The target is an LPD29 domain-containing protein from Pokkaliibacter.

Target sequence: MNSLSPSTLSLMQNFHAEVRRLRDAAAYRHLHRSGSSDLYSSKLAAKNIRATLKHTFPAETFSVRMNGFIAITIRWESELSSNEVEACIAPFQMRAEQGNKSTPWQSVFGWVKTIALHREGCE

Starting nanobody binder, numbered sequentially along its chain: QLQLVESGGGLVQAGGSLRLSCTASGSTTYMGWFRQGPGKEREFVAYILVPTGITYYADSVKGRFTISRDNAKNTLYLQMNSLKSEDTAVYYCAATSTYGQYKRVWGKGTRVTVSS

This is the structural model for those sequences.
Amino acid sequence: MNSLSPSTLSLMQNFHAEVRRLRDAAAYRHLHRSGSSDLYSSKLAAKNIRATLKHTFPAETFSVRMNGFIAITIRWESELSSNEVEACIAPFQMRAEQGNKSTPWQSVFGWVKTIALHREGCE
Amino acid sequence: QLQLVESGGGLVQAGGSLRLSCTASGSTTYMGWFRQGPGKEREFVAYILVPTGITYYADSVKGRFTISRDNAKNTLYLQMNSLKSEDTAVYYCAATSTYGQYKRVWGKGTRVTVSS
Repeated sequence: MNSLSPSTLSLMQNFHAEVRRLRDAAAYRHLHRSGSSDLYSSKLAAKNIRATLKHTFPAETFSVRMNGFIAITIRWESELSSNEVEACIAPFQMRAEQGNKSTPWQSVFGWVKTIALHREGCE
Repeated sequence: QLQLVESGGGLVQAGGSLRLSCTASGSTTYMGWFRQGPGKEREFVAYILVPTGITYYADSVKGRFTISRDNAKNTLYLQMNSLKSEDTAVYYCAATSTYGQYKRVWGKGTRVTVSS
């Protein structure tokens, strides 16, 4: 397209710095980091969503299923609200405004396009 | 049994700040804030994980509210800045015990009123 502007170079440097920070963060040692051979991010995302849910809500049981290559369905049967569950797994969801460009979180831990949340036991 | 005591609610003008506190009587793995505004269902505000300190926020408060915890005092805080009338609600502390209980414990709530 064209040469990188100074502001674009700064955004790239900030992106790479945040990636390095996340890869080294002890708070996320329960998560799997992307490697050079990750074939598609949704498999990595599914692993890390399961790990996040177990870390965040260790007394709860979740079903985490991949639906195709870009979607994940999460099911549970407790008083946890969908908004609480959404808050901890939202970083994995690639939003339309990203233009198919990963955030630093998604680059390290994976991403999906769609996350469906289903709280069971309401019928 | 785990008990939670909130404090710090009150009347504040829009654009102002308040700090809520919640002290837990026992060990917890999860502590968080919820709120219920007039005519609305109770909604999630923020939570923090023990021991990692990882925090999560509802989109409506992100950037304005900060959740934190004093481990020595077993006390949860919610710093609320840039308050809006939409933040008017009863704010509830919630926690889950470290050992054996799936059942969440709730405080009695503390009222926050944001006036223009």

All structures and binding changes here are computed predictions, not laboratory measurements.

## Variant 1

The binder's Y47 touches target T56, F57 and E84, I54 meets A27 and Y28, and Y102 meets A59. With Y to R at position 47, I to L at 54 and Y to E at 102, does the binder become less sticky?

Prediction: Yes, far less sticky, so the starting design remains the current lead. No reliable complex emerges, possibly because Y47's ring is gone.

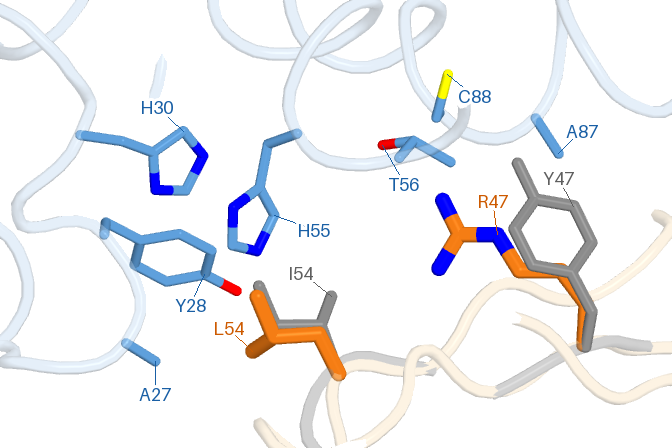
Swaps at 47 and 54 overlaid on the earlier pose, with old side chains gray, new ones orange and target residues, including Y28 and T56, blue. Each close-up shows one of several predicted models, with close polar atoms joined by dashes; the description keeps to bonds found in a majority of the models.

## Variant 2

Binder T29 and Y99 make no steady contact, while Y102 rests on target A59. Would T to F at position 29, Y to P at 99 and Y to T at 102 beat the current lead?

Prediction: Most likely, by a wide margin, and this becomes the current lead. F29 and P99 both settle against target P58, while T102 keeps the A59 contact. Covering that proline's nonpolar ring may explain the gain, though no swap is tested alone.

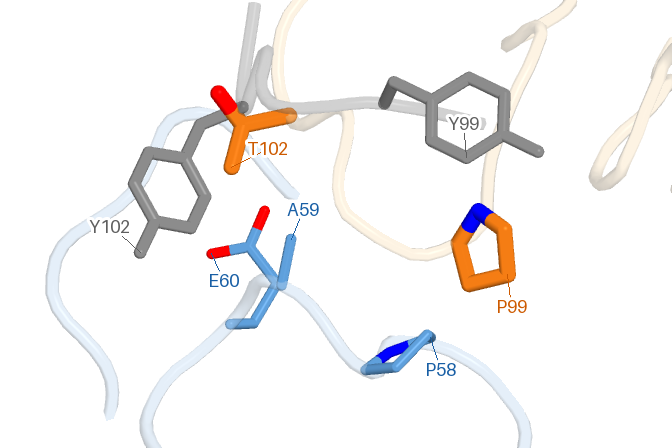
Swaps at 99 and 102 beside target P58, A59 and E60.

## Variant 3

Consider F to S at position 29, Y to M at 30 and G to D at 100. Binder F29 covers target P58, Y30 touches F57 and hydrogen-bonds to E84, and G100 grazes A59. Is binding raised, lowered or preserved?

Prediction: Lowered sharply. The binder has no dependable placement, perhaps from losing two aromatic contacts together.

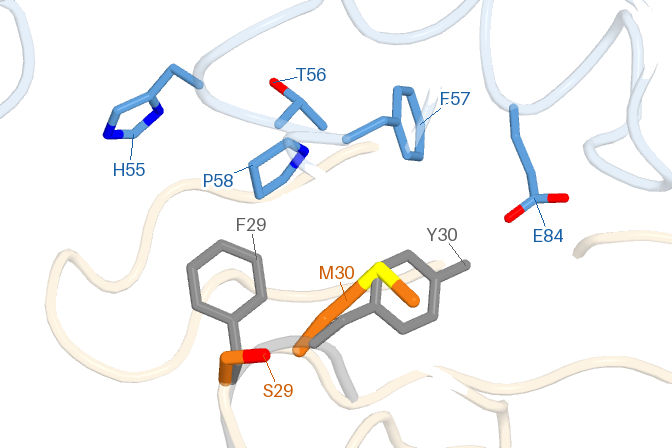
Swaps at 29 and 30 overlaid near target F57, P58 and E84.

## Variant 4

Binder T52, P99 and T102 touch target H55, P58 and A59, respectively. Is it true that T to I at position 52, P to Y at 99 and T to E at 102 would impair recognition?

Prediction: True, severely. The docking becomes uncertain. Removing proline may loosen the loop, and the new glutamate may repel target E60.

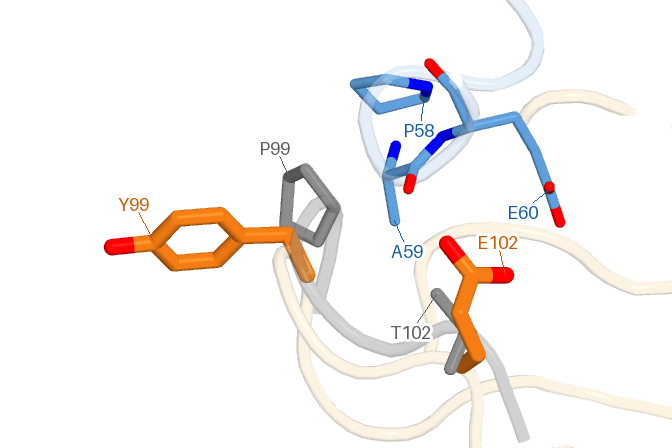
Swaps at 99 and 102 overlaid near target P58, A59 and E60.

## Variant 5

Binder Y47 spans target T56, F57 and E84, T52 meets H55, and Y56 covers A87 and C88. Do Y to S at position 47, T to G at 52 and Y to A at 56 bring stronger binding?

Prediction: No, binding weakens greatly. No convincing complex forms. All three side chains shrink, which probably leaves gaps against the target's helices.

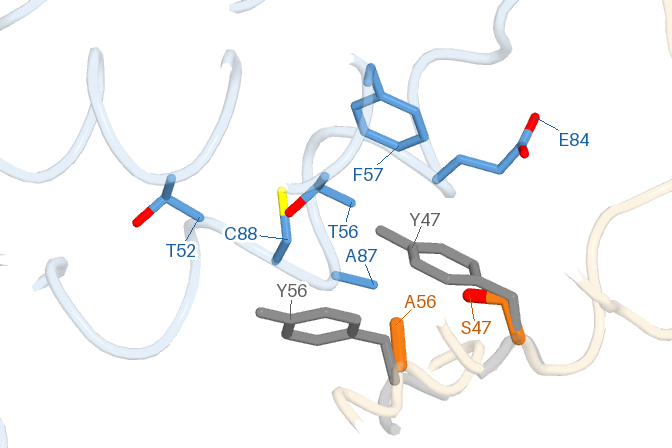
Swaps at 47 and 56 overlaid near target F57, E84 and A87.

## Variant 6

Binder Y47 lies against target T56, F57 and E84, P99 touches P58, and R104 forms a salt bridge with E84. What would you expect from Y to K at position 47, P to K at 99 and R to N at 104?

Prediction: Expect much weaker binding. The new contacts are unresolved, but flexible, charged lysines seem poor substitutes for rings, and neutral asparagine cannot form a salt bridge.

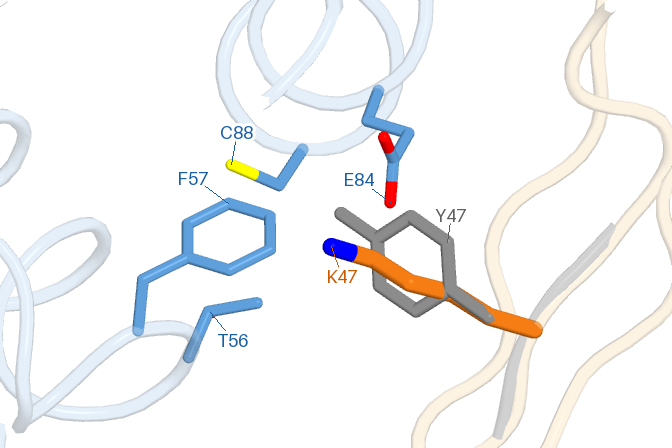
Y to K at position 47 overlaid near target T56, F57 and E84.

## Variant 7

Binder Y47 contacts target T56, F57 and E84, I54 contacts A27 and Y28, and Y56 contacts A87 and C88. With Y to L at positions 47 and 56 and I to Y at 54, is the binder less sticky?

Prediction: Yes, much less. It finds no clear seat, hinting that hydrophobicity alone cannot replace the tyrosines' broad, flat shape.

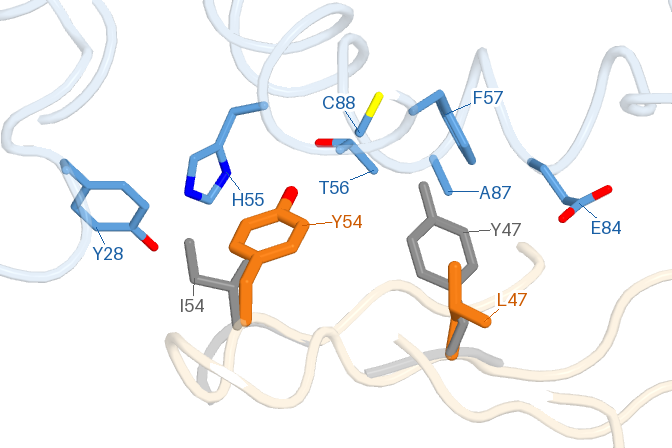
Swaps at 47 and 54 overlaid near target Y28, T56 and F57.

## Variant 8

Binder I54 sits on target A27 and Y28, Y56 sits on A87 and C88, and R104 pairs with E84. Would I to P at position 54, Y to L at 56 and R to Q at 104 outdo the current lead?

Prediction: Probably not; it falls far short. No trustworthy arrangement appears. Proline may distort the backbone here, while glutamine gives up the charge pairing.

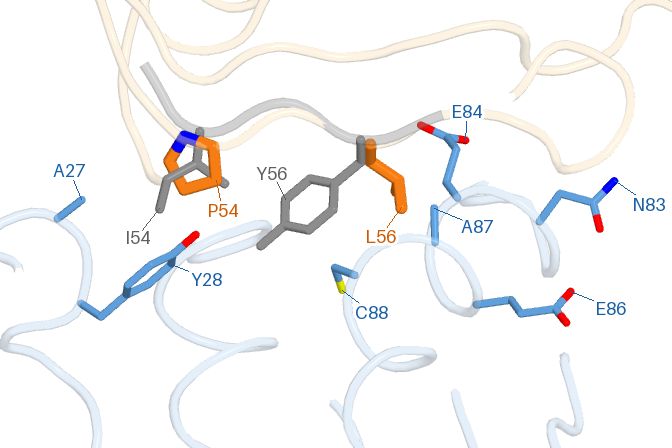
Swaps at 54 and 56 overlaid near target Y28, A87 and C88.

## Variant 9

Take Y to W at position 30, I to Y at 54 and Q to Y at 101. Binder Y30 engages target F57 and E84, I54 meets A27 and Y28, and Q101 brushes A59. Does binding rise, fall or hold?

Prediction: It falls steeply. The binder cannot be placed reliably, perhaps because the larger side chains crowd the interface.

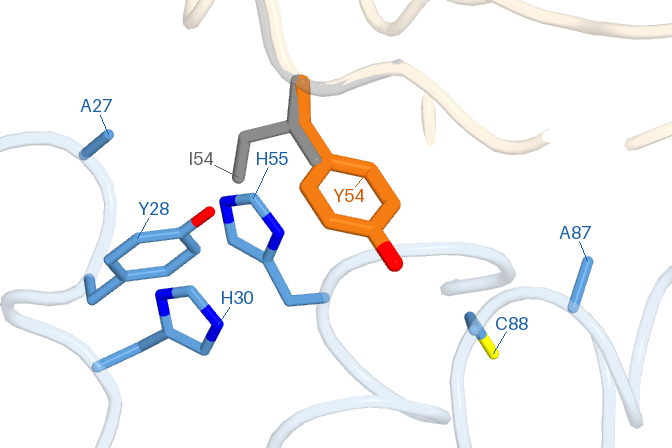
I to Y at position 54 overlaid near target A27 and Y28.

## Variant 10

Binder Y30 and Y47 both touch target F57 and hydrogen-bond to E84, Y47 through that residue's backbone. Y47 also meets T56, and G100 grazes A59. Would Y to F at position 30, Y to W at 47 and G to L at 100 impair recognition?

Prediction: Yes, recognition suffers. F30 has no steady contact, W47 keeps only its packing against F57 and E84, and L100 still grazes A59. Both hydrogen bonds vanish, suggesting that the tyrosine hydroxyls contribute.

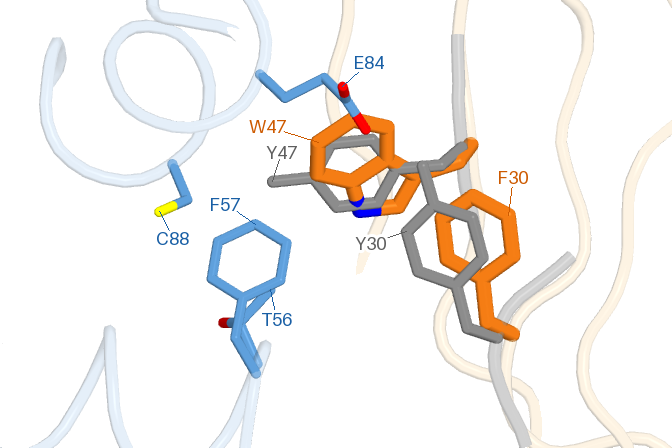
Swaps at 30 and 47 beside target T56, F57 and E84.

## Variant 11

Binder T96 and S97 have no lasting target contact, and G100 only skims target A59. Do T to I at position 96, S to A at 97 and G to S at 100 strengthen binding?

Prediction: Yes, stronger binding results, making this the current lead. The swapped residues gain no contacts, but binder T102 now also reaches target E60. The benefit may be indirect, through the loop's shape.

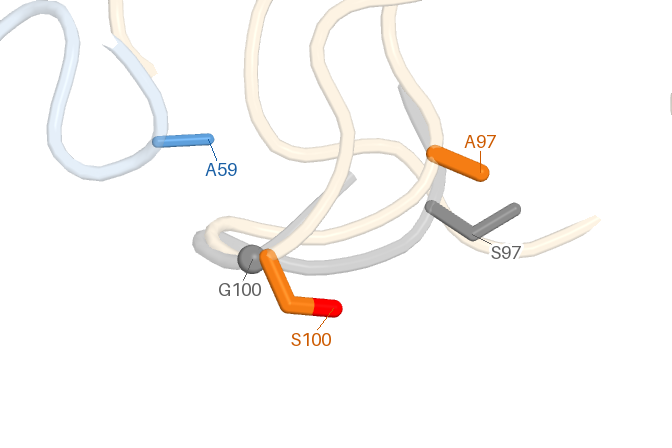
Swaps at 97 and 100 with target A59.

## Variant 12

Binder Y30 contacts target F57 and E84, Q101 brushes A59, and R104 pairs with E84. What should follow from Y to K at position 30, Q to L at 101 and R to M at 104?

Prediction: Expect far weaker binding. No clear interface remains, and methionine's inability to keep the salt bridge is one plausible cause.

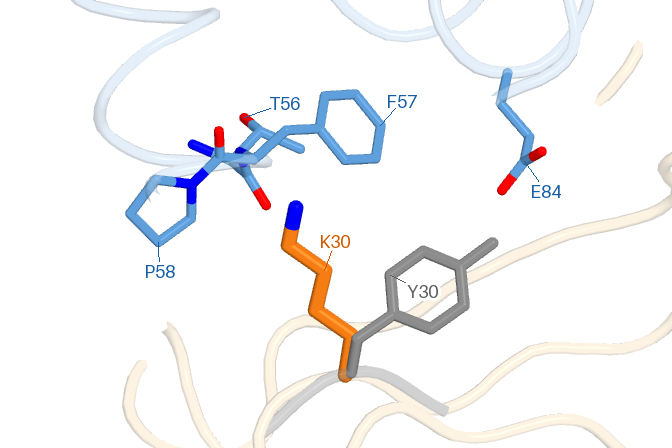
Y to K at position 30 overlaid near target F57 and E84.

## Variant 13

Binder L49 touches target T56, Y56 covers A87 and C88, and S100 skims A59. With L to T at position 49, Y to H at 56 and S to F at 100, does stickiness drop?

Prediction: Yes, drastically. The binder's position is uncertain. Smaller, more polar residues at 49 and 56 may cover the helices poorly.

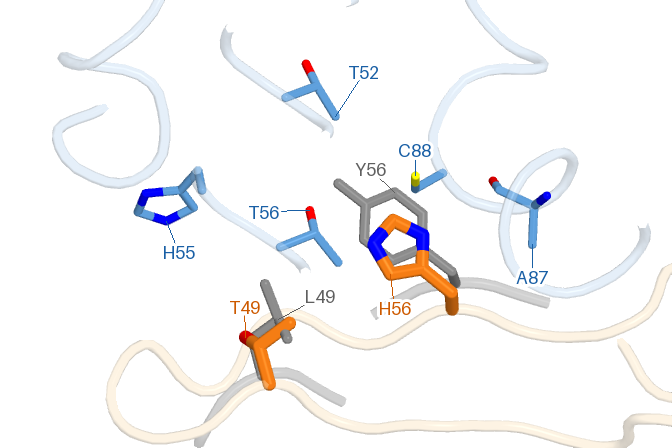
Swaps at 49 and 56 beside target T56, A87 and C88.

## Variant 14

Binder L49 meets target T56, Y56 meets A87 and C88, and P99 touches P58 while sharing a backbone hydrogen bond with A59. Would L to N at position 49, Y to G at 56 and P to I at 99 beat the current lead?

Prediction: Probably not; it trails badly. N49 hydrogen-bonds to target H55's backbone, G56 merely grazes A87, and I99 keeps P58 but loses the A59 bond. Binder Y47 trades F57 and E84 for A87, suggesting a shifted interface that one new hydrogen bond cannot offset.

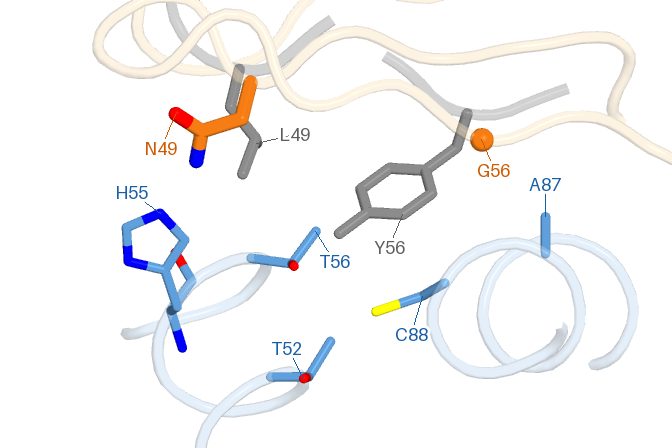
Swaps at 49 and 56 beside target H55, T56 and A87.

## Variant 15

Consider Y to R at position 30, I to L at 54 and Q to T at 101. Binder Y30 engages target F57 and E84, I54 meets A27 and Y28, and Q101 brushes A59. Is binding raised, lowered or preserved?

Prediction: Raised, and this becomes the current lead. R30 keeps F57 and hydrogen-bonds to target T56's backbone instead of E84. L54 and T101 retain the old contacts, and binder R104 gains a hydrogen bond to target E79's backbone. Arginine's long stem and polar tip may let it both pack and bond, though the three swaps share the credit.

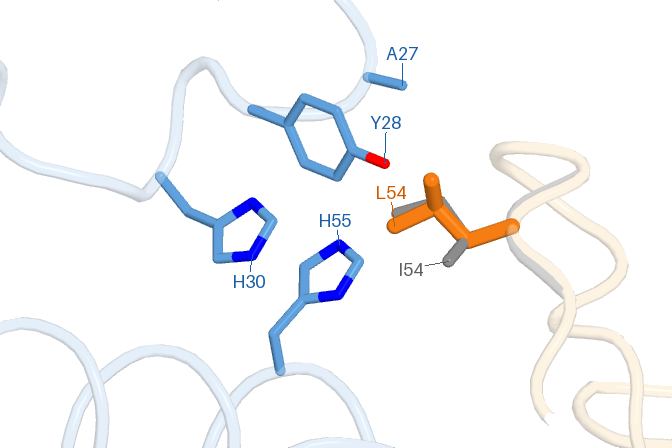
I to L at position 54 beside target A27 and Y28.

## Variant 16

Binder R30 engages target T56 and F57, L54 rests on A27 and Y28, and S100 skims A59. Is it true that R to E at position 30, L to K at 54 and S to G at 100 would hurt recognition?

Prediction: True, greatly. No credible docking results. Glutamate cannot donate arginine's hydrogen bond, and lysine may put charge into a nonpolar contact.

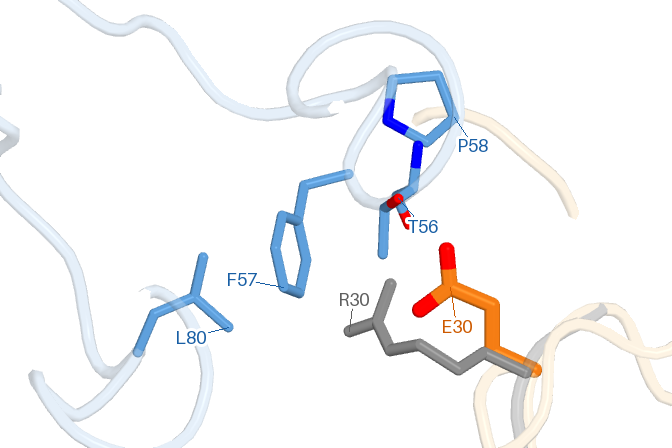
R to E at position 30 overlaid near target T56 and F57.

## Variant 17

Binder F29 covers target P58, Y47 spans T56, F57 and E84, and L49 touches T56. Do F to Y at position 29, Y to W at 47 and L to R at 49 tighten binding?

Prediction: No, it weakens sharply. The complex is poorly defined, possibly because two enlarged side chains compete for room around target T56.

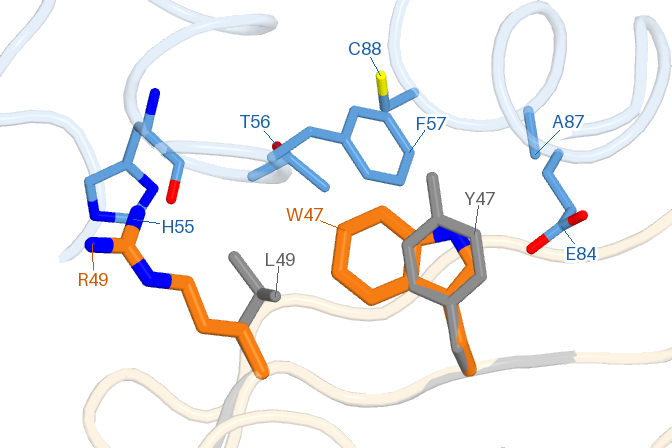
Swaps at 47 and 49 overlaid near target H55, T56 and F57.

## Variant 18

Binder T52 touches target H55, T101 grazes A59, and T102 meets A59 and E60. What would you expect from T to Q at position 52, T to E at 101 and T to F at 102?

Prediction: Expect a large loss of binding. No settled arrangement emerges. Extra bulk, or negative charge near target E60, could be responsible.

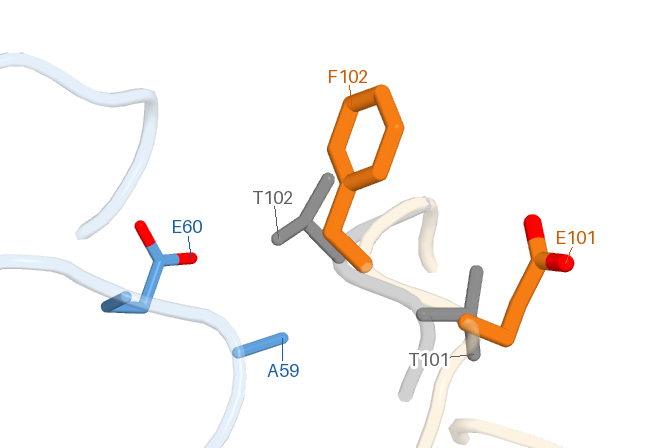
Swaps at 101 and 102 overlaid near target A59 and E60.

## Variant 19

Binder R30 engages target T56 and F57, P99 engages P58 and A59, and R104 engages E79 and E84. With R to L at position 30, P to L at 99 and R to K at 104, is the binder less sticky?

Prediction: Yes, far less. Its placement is unreliable. Leucine's side chain cannot hydrogen-bond, and lysine, though still positive, may not reach both of R104's partners.

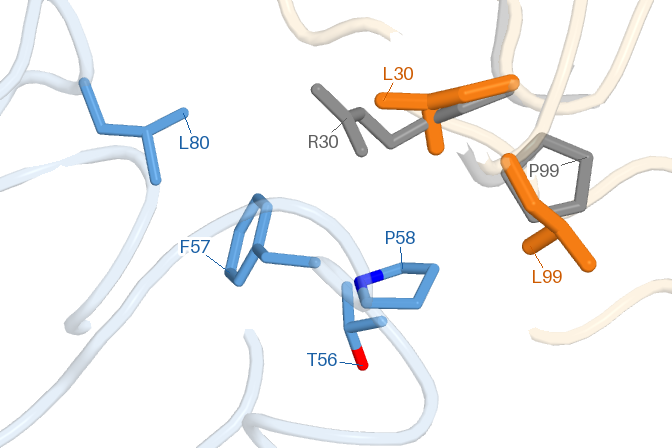
Swaps at 30 and 99 overlaid near target T56, F57 and P58.

## What the target wants

The best design carries the swaps of variants 2, 11 and 15 and is predicted to bind far better than the start.

Final sequence: QLQLVESGGGLVQAGGSLRLSCTASGSTFRMGWFRQGPGKEREFVAYILVPTGLTYYADSVKGRFTISRDNAKNTLYLQMNSLKSEDTAVYYCAAIATPSTTKRVWGKGTRVTVSS

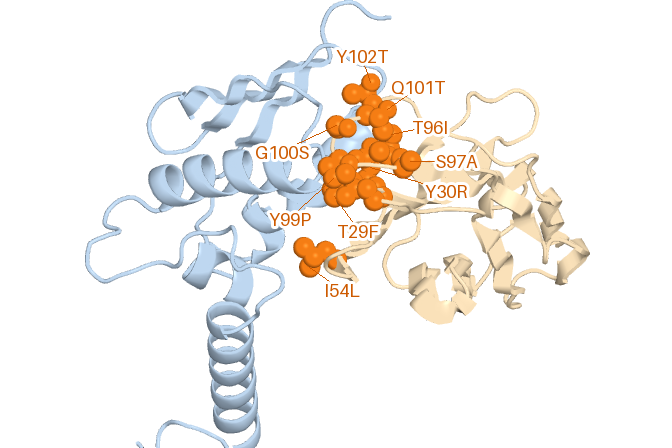
The whole final complex, with the target pale blue, the binder pale orange and side chains that differ from the start as orange spheres.

The predictions favor tyrosines at binder positions 47 and 56, the first against target T56, F57 and E84 and the second against A87 and C88. They also favor F29 and P99 around target P58, with arginines at 30 and 104 to bond to the target's backbone and, from 104, pair with E84. Modest side chains suit the other contacts: L49 on target T56, T52 on H55, leucine or isoleucine at 54 on A27 and Y28, and T102 on A59 and E60. Binder F34 and F44 also lie against target E84 but are never varied.

Since swaps always come in threes, each preference is an inference. The predictions argue against replacing Y47, Y56, P99 or R104, adding bulk at 52 or 54, and placing acidic residues at 100 to 102, near target E60.